# Nanobody variants against a Cytophagales plasmid stabilization system protein

Target sequence: METKYEVIWSKESKRQFNQIVNYLRAEWTEKEVIKFVDKLKEFEKVVCLFPELYADSNKKPEFRRAVITKHNSVIYKIDEGKGLIRVYTIFDNRQSPNKLK

Starting nanobody, numbered sequentially like the target: QVQLQESGGGSVQAGGSLRLSCVASGSTDDIYRMDWYRQAPGKQRELVAGINRSGRTQYGDFVKGRFTISRDNAKNTVYLQMDSLKPEDTAVYYCAAEVFGDWDEDTTYWGHGTQVTVSS

Folding the sequences together gives this model.
């Protein structure tokens, strides 16, 4: 599949990914880990094809929020000039979203 | 920390060619893109070419097919083949490496620059 975009993940978003996986393994099952990973892979595929599919963030119009599970959202920007989807955070809706910038 | 070493600059007659090289060393695993920029005296620094880790390229409008960016994945090296050079290409050419950091912004590491002089 050819796209104009590639997804890159910030250092913080990689750390958050690991934290979510560790939580799911400790408190749930490997099946839940697989579901989460599959949803992220689906997000990556979809966002590269349709970068503007997901709504702008209410507080910062350059950021977009993709809800990937009922508990998790991905915050990203589109870098059209460089052909990048820049993922800044993955957050859990059970945690406070008040730190969203 | 990323260090960049440019080479291949120099003087050439109009219509000639030069090949610039830039080797990245240090913490190179997080570099997602490498670029060539140029700056002539009294002018703003401008993008010449960029190449993403995926191989996707971008060129400044003034390039018009005369320059080609490429990279060697195994050697963390980026090249700029510059053909059909014109006097207006005279500038200091800078290598840049872009690292996607944390919340705030990218970190861009810059080389020291290499002079390209094109005489008429």
């Amino acid at each position: 599949m050819e796209t104009k975009y590639e997804v890159i993940w910030s250092k913080e978003s990689k750390r958050q990914f690991n934290q979510i996986v560790n939580y799911l393994r400790a408190e749930w099952t490997e099946k839940e880990v697989i579901k989460f990973v599959d949803k992220l892979k689906e997000f990556e595929k979809v966002v590269c094809l349709f970068p503007e599919l997901y709504a702008d963030s209410n507080k910062k119009p350059e950021f977009r929020r993709a809800v990937i599970t009922k508990h998790n959202s991905v915050i990203y920007k589109i870098d059209e000039g460089k052909g990048l989807i820049r993922v800044y955070t993955i957050f859990d809706n059970r945690q406070s979203p008040n730190k969203l910038k | 920390q990323v260090q960049l070493q440019e080479s291949g600059g120099g003087s050439v007659q109009a219509g000639g060619s030069l090949r610039l090289s830039c080797v990245a060393s240090g913490s190179t695993d997080d570099i997602y893109r490498m670029d060539w920029y140029r700056q002539a005296p009294g002018k703003q620094r401008e993008l010449v070419a960029g190449i993403n880790r995926s191989g996707r390229t971008q060129y400044g409008d003034f390039v018009k097919g005369r320059f080609t960016i490429s990279r060697d994945n195994a050697k963390n090296t980026v090249y700029l083949q510059m053909d059909s050079l014109k006097p207006e290409d005279t500038a200091v050419y800078y290598c840049a490496a872009e690292v996607f950091g944390d919340w705030d912004e990218d970190t861009t590491y810059w080389g020291h620059g290499t002079q390209v002089t094109v005489s008429s």

All structures and binding effects here are computed predictions, not measurements.

## Variant 1

The starting design, our first incumbent, receives asparagine 52 to tyrosine, phenylalanine 100 to asparagine and glycine 101 to glutamate. In CDR2, Asn52 hydrogen-bonds to target Glu6 and the Lys82 backbone. In CDR3, Phe100 lies against target Ile8, Trp9, Ser10 and Arg86 through Tyr88, while Gly101 bonds to the Lys11 backbone.

In the model, the variant appears to match the incumbent, which stays. Tyr52 still meets target Glu6, and Glu101 bonds to Lys11, but Asn100 retains only Ile8. The other mutations may offset that lost packing.

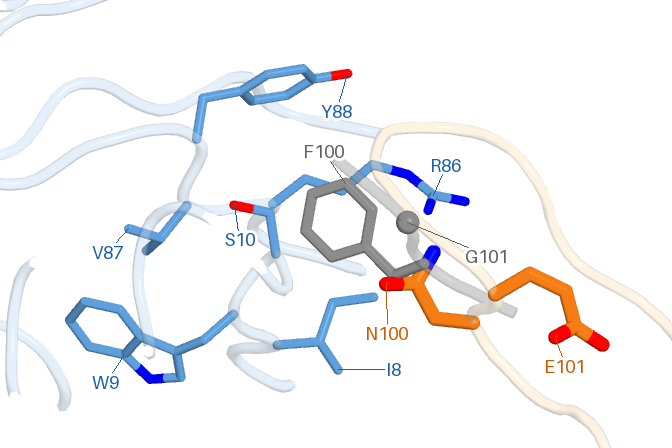
Phenylalanine 100 to asparagine and glycine 101 to glutamate near target Ile8, Trp9 and Tyr88, with old side chains gray, new ones orange and target residues blue. Only one of the repeated predictions is pictured each time, with dashes for its possible hydrogen bonds; only those that persist from model to model count as bonds in the text.

## Variant 2

The mutations are aspartate 30 to arginine, asparagine 52 to leucine and phenylalanine 100 to isoleucine. Asp30, in CDR1, grazes target Lys14, Asn52 bonds to Glu6, and Phe100 covers the Ile8–Tyr88 patch.

Together they sharply weaken predicted binding, leaving no reliable pose. Arginine may repel target Lys14, and isoleucine lacks the ring's broad face.

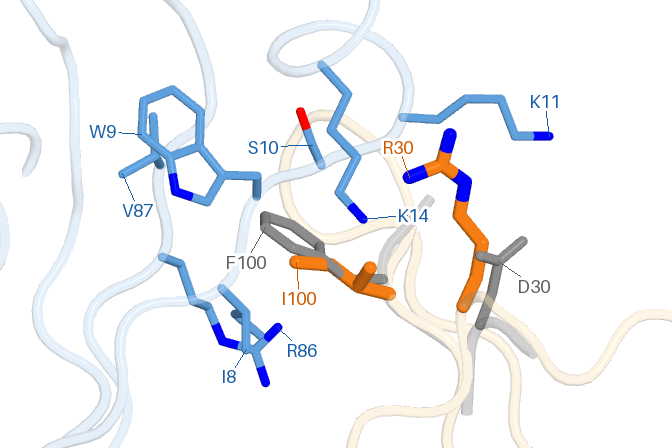
Phenylalanine 100 to isoleucine and aspartate 30 to arginine near target Ile8, Lys11 and Lys14.

## Variant 3

Next come arginine 53 to lysine and aspartate 106 to proline. Arg53 brushes target Glu6, and Asp106 forms a salt bridge with target Arg86.

The computed verdict is neutral, so neither is kept. Lys53 sits near the like-charged target Lys14, and Pro106 rests against Arg86, suggesting that packing can substitute for the bridge.

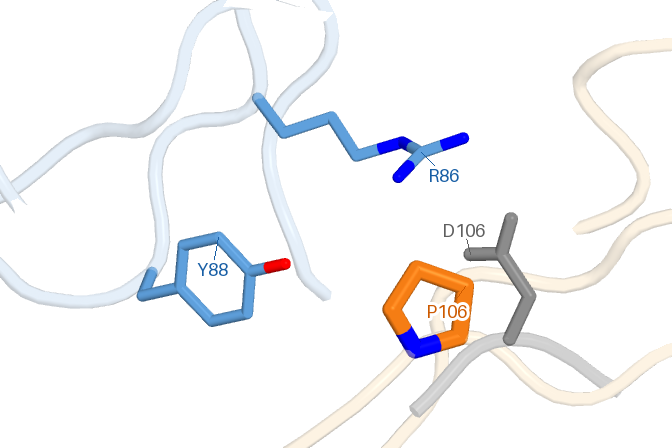
Aspartate 106 to proline beside target Arg86 and Tyr88.

## Variant 4

Glutamate 98 to tyrosine accompanies glycine 101 to glutamate. Glu98 pairs with target Lys82, while Gly101 offers Lys11 only a backbone bond.

This binder is predicted to outbind the incumbent and replaces it. Glu101 forms a salt bridge with target Lys11 and backbone bonds with Lys11 and Glu12, at a helix. Tyr98 makes no lasting contact. The new charge pair plausibly helps, though neither mutation is tested alone.

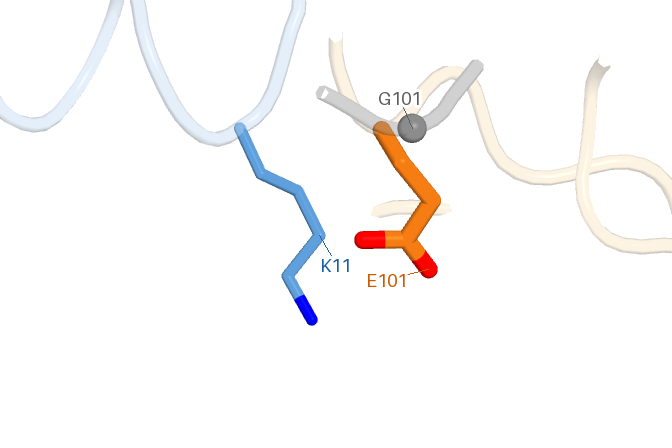
Glycine 101 to glutamate beside target Lys11.

## Variant 5

This variant combines asparagine 52 to phenylalanine with threonine 107 to isoleucine. Asn52 bonds to target Glu6, while Thr107 has no stable contact.

The pair leaves predicted binding where it was and is dropped. Phe52 packs against target Glu6 and Leu84, and Ile107 stays uninvolved. Added packing may balance lost hydrogen bonds, including those from the binder's Glu101 backbone.

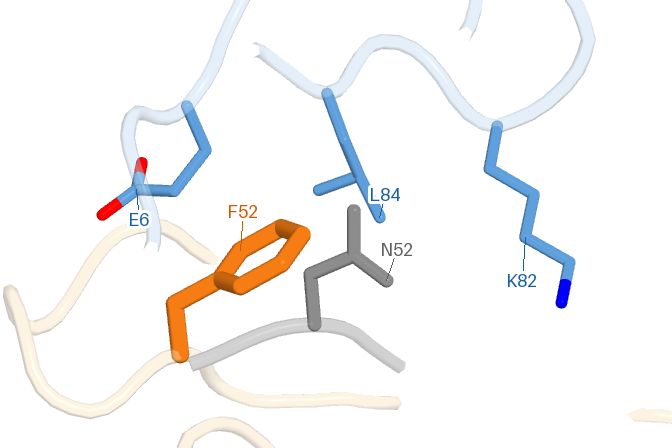
Asparagine 52 to phenylalanine near target Glu6, Lys82 and Leu84.

## Variant 6

Here the mutations are tyrosine 32 to arginine and aspartate 102 to asparagine. Tyr32, in CDR1, leans on target Ile8 and Leu84 and hydrogen-bonds to Arg86. Asp102 skims target Ser10, Glu12 and Tyr88.

The predicted verdict is a large loss, without a credible pose. Arginine probably fits poorly on a hydrophobic patch flanked by positive charges.

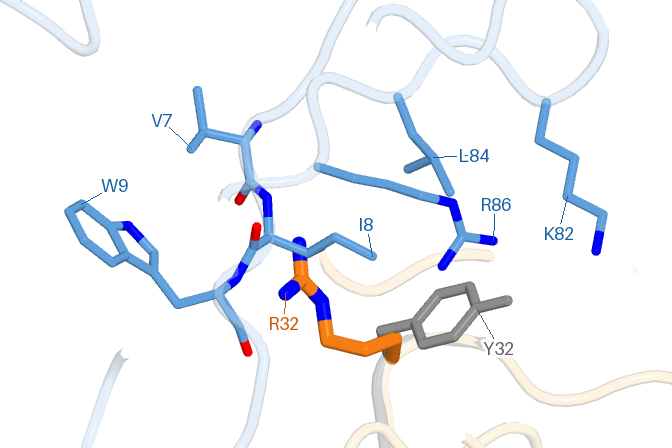
Tyrosine 32 to arginine, overlaid on the earlier pose near target Ile8, Leu84 and Arg86.

## Variant 7

Tyrosine 32 to histidine joins phenylalanine 100 to leucine. Both original rings touch target Ile8, with Tyr32 also reaching Leu84 and Phe100 reaching Trp9 and Tyr88.

The modelled binder falls far below the incumbent, and its placement is uncertain. Two smaller side chains may cover these target strands too poorly.

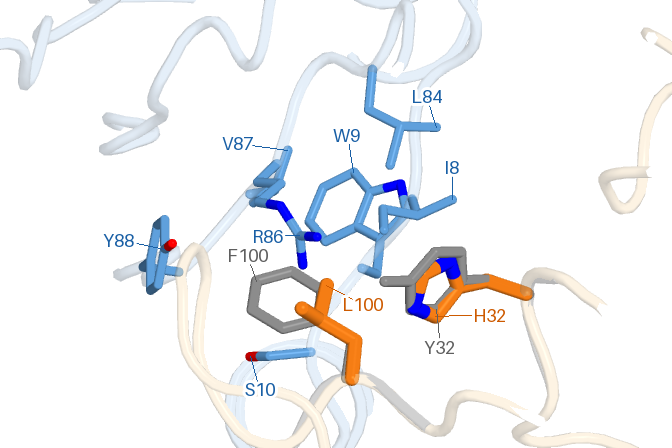
Phenylalanine 100 to leucine and tyrosine 32 to histidine, overlaid on the earlier pose near target Ile8 and Arg86.

## Variant 8

The mutations are aspartate 30 to threonine, arginine 56 to threonine and glutamate 101 to asparagine. Asp30 now pairs with target Lys14, Glu101 pairs with Lys11, and Arg56 bonds to the target backbone at Thr3 and Lys4.

They shift predicted binding unfavorably. Thr30 still touches target Lys11, Thr56 disengages, and Asn101 only grazes Ser10. Losing both salt bridges and arginine's reach likely contributes.

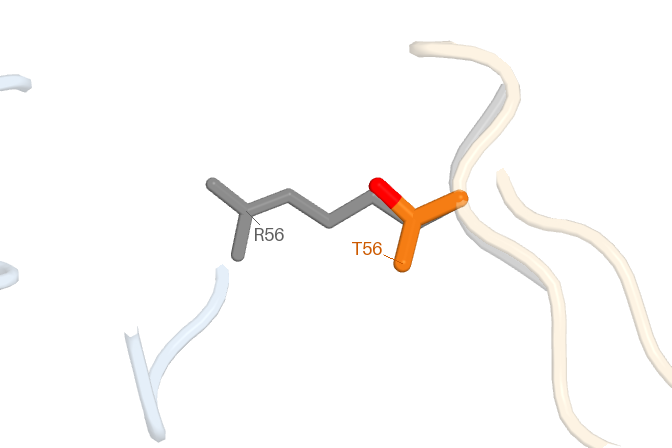
Arginine 56 to threonine, with the old binder overlaid on the new pose and no target residue close enough to draw.

## Variant 9

This variant carries aspartate 29 to glutamate, tyrosine 32 to alanine and phenylalanine 100 to isoleucine. Asp29 lightly contacts target Lys14, while Tyr32 and Phe100 share Ile8 and Arg86.

The computed result is a steep loss, with no dependable pose. Removing both rings seems a likelier cause than lengthening a peripheral acid.

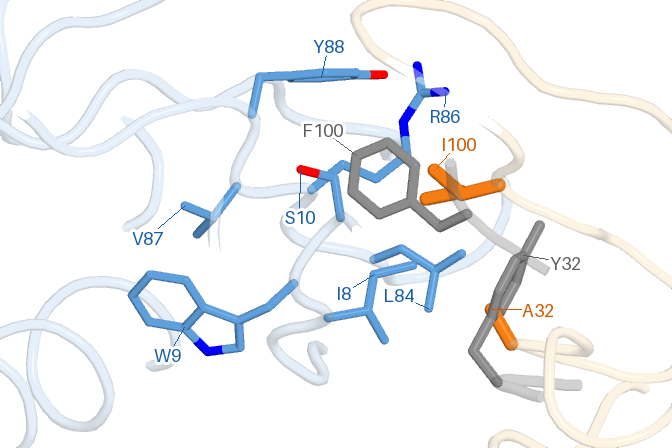
Phenylalanine 100 to isoleucine and tyrosine 32 to alanine near target Ile8, Leu84 and Tyr88.

## Variant 10

Asparagine 52 to arginine comes with phenylalanine 100 to tyrosine. Asn52 contacts target Glu6, and Phe100 occupies the patch around Trp9 and Val87.

The binder is predicted to underperform the incumbent badly and finds no convincing position. The added hydroxyl may lack room, or Arg52 may repel target Lys82.

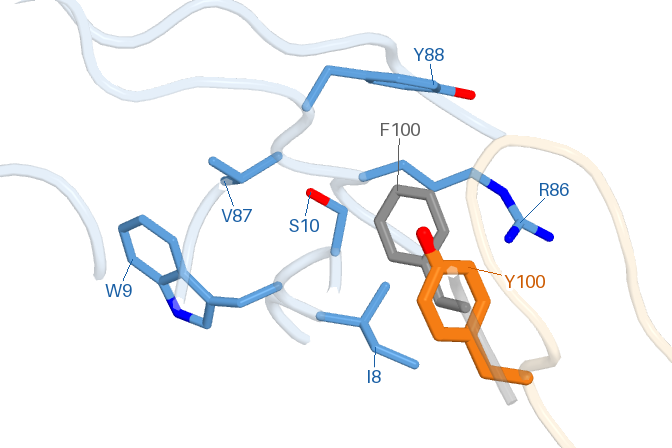
Phenylalanine 100 to tyrosine near target Trp9, Val87 and Tyr88.

## Variant 11

The mutations are tyrosine 32 to phenylalanine and serine 54 to tyrosine. The Tyr32 side chain reaches target Arg86 for a hydrogen bond, and Ser54 bonds to Glu6.

Together they reduce predicted binding. Phe32 keeps only target Ile8, and Tyr54 merely brushes Glu6, Val7 and Glu44. Both hydrogen bonds disappear and the binder's Phe100 loses some contacts, suggesting a looser fit overall.

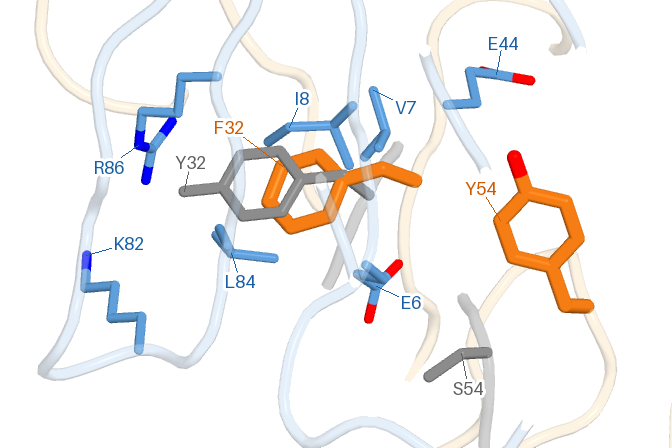
Tyrosine 32 to phenylalanine and serine 54 to tyrosine near target Glu6, Ile8 and Arg86.

## Variant 12

Asparagine 52 to tyrosine and phenylalanine 100 to asparagine return, now alongside Tyr98 and Glu101. Asn52 bonds to target Glu6, and Phe100 spans the Ile8–Tyr88 patch.

The predicted verdict is a loss. Tyr52 packs against target Glu6, Asn100 touches only Ile8, and the binder's Glu101 loses its backbone bonds. This supports the idea that Glu101, newly added in variant 1, masked a cost there.

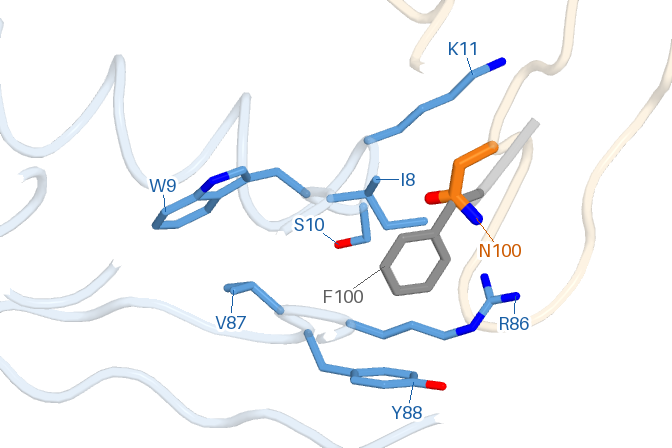
Phenylalanine 100 to asparagine near target Ile8, Lys11 and Tyr88.

## Variant 13

Arginine 53 to tyrosine is paired with aspartate 106 to glycine. Arg53 has marginal contact with target Glu6, and Asp106 bridges to Arg86.

The modelled binder trails the incumbent by far, with its pose unresolved. Contacts alone do not explain this, since variant 3 tolerates losing the bridge. Glycine may loosen CDR3 where proline would stiffen it.

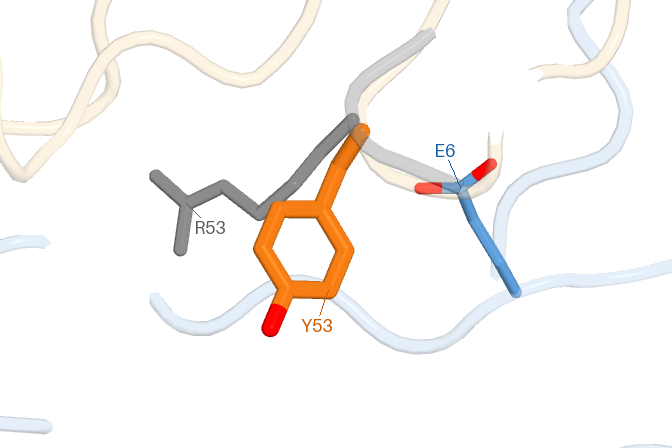
Arginine 53 to tyrosine, overlaid on the earlier pose near target Glu6.

## Variant 14

The mutations are phenylalanine 100 to tyrosine and glutamate 101 to arginine. Phe100 lies against the target strands, and Glu101 pairs with target Lys11.

They greatly weaken predicted binding, and no trustworthy pose emerges. Arg101 could repel target Lys11, although Tyr100, shared with variant 10, is also suspect.

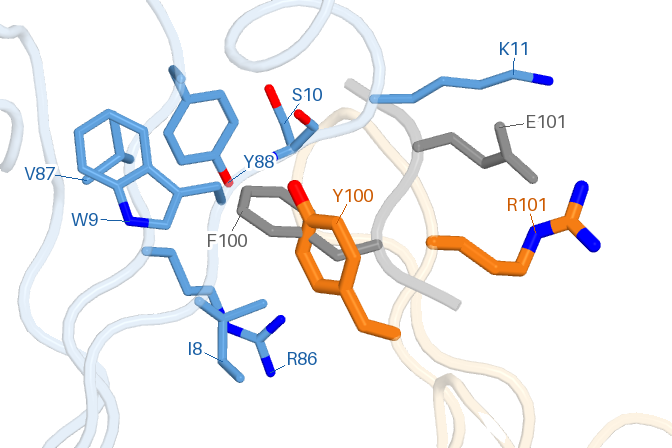
Phenylalanine 100 to tyrosine and glutamate 101 to arginine near target Trp9, Lys11 and Tyr88.

## Variant 15

This variant takes tyrosine 32 to leucine and serine 54 to glycine. Tyr32 contacts target Ile8, Leu84 and Arg86, while Ser54 bonds to Glu6.

The computed verdict is a heavy loss, with no settled placement. Neither new side chain can hydrogen-bond, and leucine may replace the flat ring poorly.

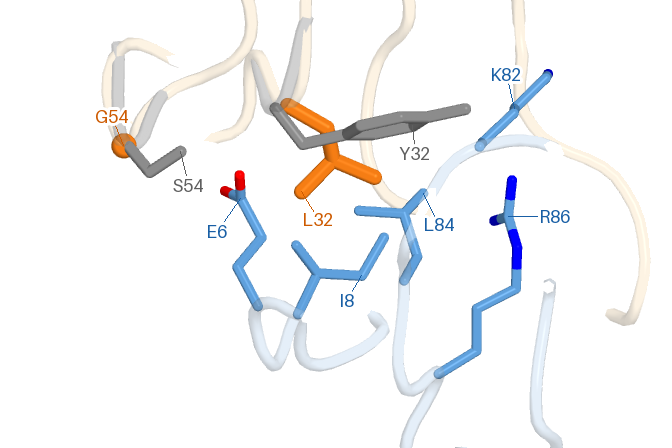
Tyrosine 32 to leucine and serine 54 to glycine, overlaid on the earlier pose near target Glu6, Ile8 and Arg86.

## Variant 16

The mutations are asparagine 52 to phenylalanine, tyrosine 98 back to glutamate and threonine 108 to isoleucine. Asn52 bonds to target Glu6, while Tyr98 and Thr108 lack stable contacts.

This binder is expected to outbind the incumbent and succeeds it. Phe52 packs against target Lys82 and Leu84, Glu98 restores the Lys82 salt bridge, and the binder's Tyr32 also bonds to that lysine. Ile108 makes no steady contact. Since variant 5, also carrying Phe52, is neutral, the gain may depend on surrounding target Lys82 with both ring and acid.

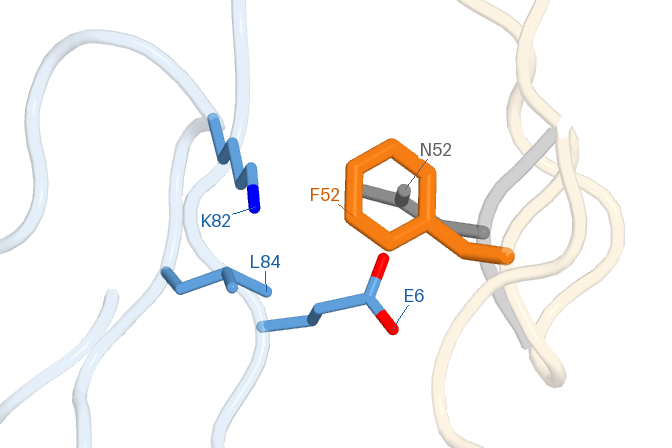
Asparagine 52 to phenylalanine beside target Glu6, Lys82 and Leu84.

## Variant 17

Here arginine 56 to tyrosine joins glutamine 58 to asparagine and aspartate 106 to serine. Arg56 now pairs with target Glu6 and bonds to the Lys82 and Gly83 backbone. Gln58 bonds to target Gly81, and Asp106 pairs with Arg86.

The combination severely lowers predicted binding, leaving the pose undetermined. Removing two charge pairs while shortening residue 58 probably sacrifices too many polar anchors.

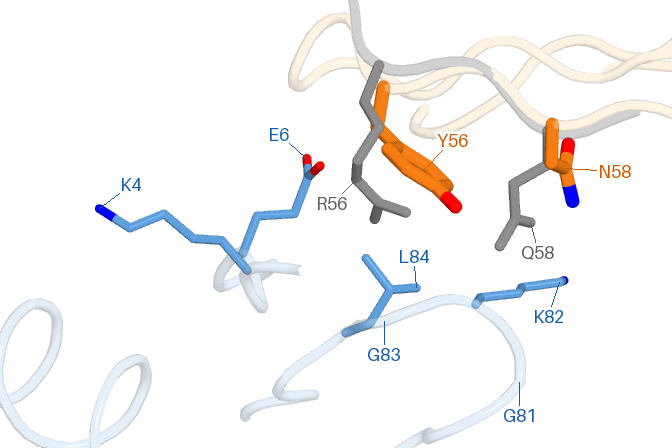
Arginine 56 to tyrosine and glutamine 58 to asparagine, overlaid on the earlier pose near target Glu6, Gly81 and Lys82.

## Overall best design

Variant 16 is best, differing from the start by Phe52, Glu101 and Ile108. Its predicted binding is far better than the start's, with moderate confidence in the interface.

Final sequence: QVQLQESGGGSVQAGGSLRLSCVASGSTDDIYRMDWYRQAPGKQRELVAGIFRSGRTQYGDFVKGRFTISRDNAKNTVYLQMDSLKPEDTAVYYCAAEVFEDWDEDTIYWGHGTQVTVSS

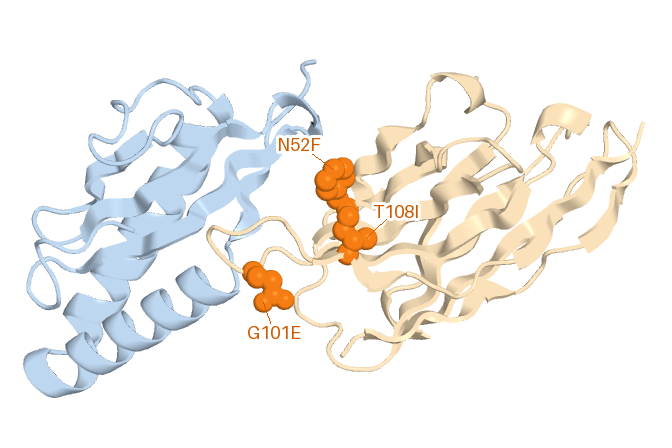
The final complex, with the target pale blue, the binder pale orange and side chains differing from the start as orange spheres.

## What the target wants

The predictions favor binder Tyr32 and Phe100 on the target strands around Ile8 and Arg86, with Phe52 against Lys82 and Leu84. Binder Trp103, never mutated, adds packing around target Tyr88 and Thr89.

Around this core they favor complementary charges: binder Asp30 for target Lys14, Glu101 for Lys11, Glu98 for Lys82, and Arg56 for Glu6, which also bonds to the small, polar binder Ser54. Binder Asp106 pairs with target Arg86, although proline is tolerated in one variant.

The predictions argue against replacing binder Tyr32 or Phe100, even with similar aromatics, against positive side chains facing the target's lysines, and against removing several polar anchors together. Every variant combines mutations, so each single-position preference remains an inference.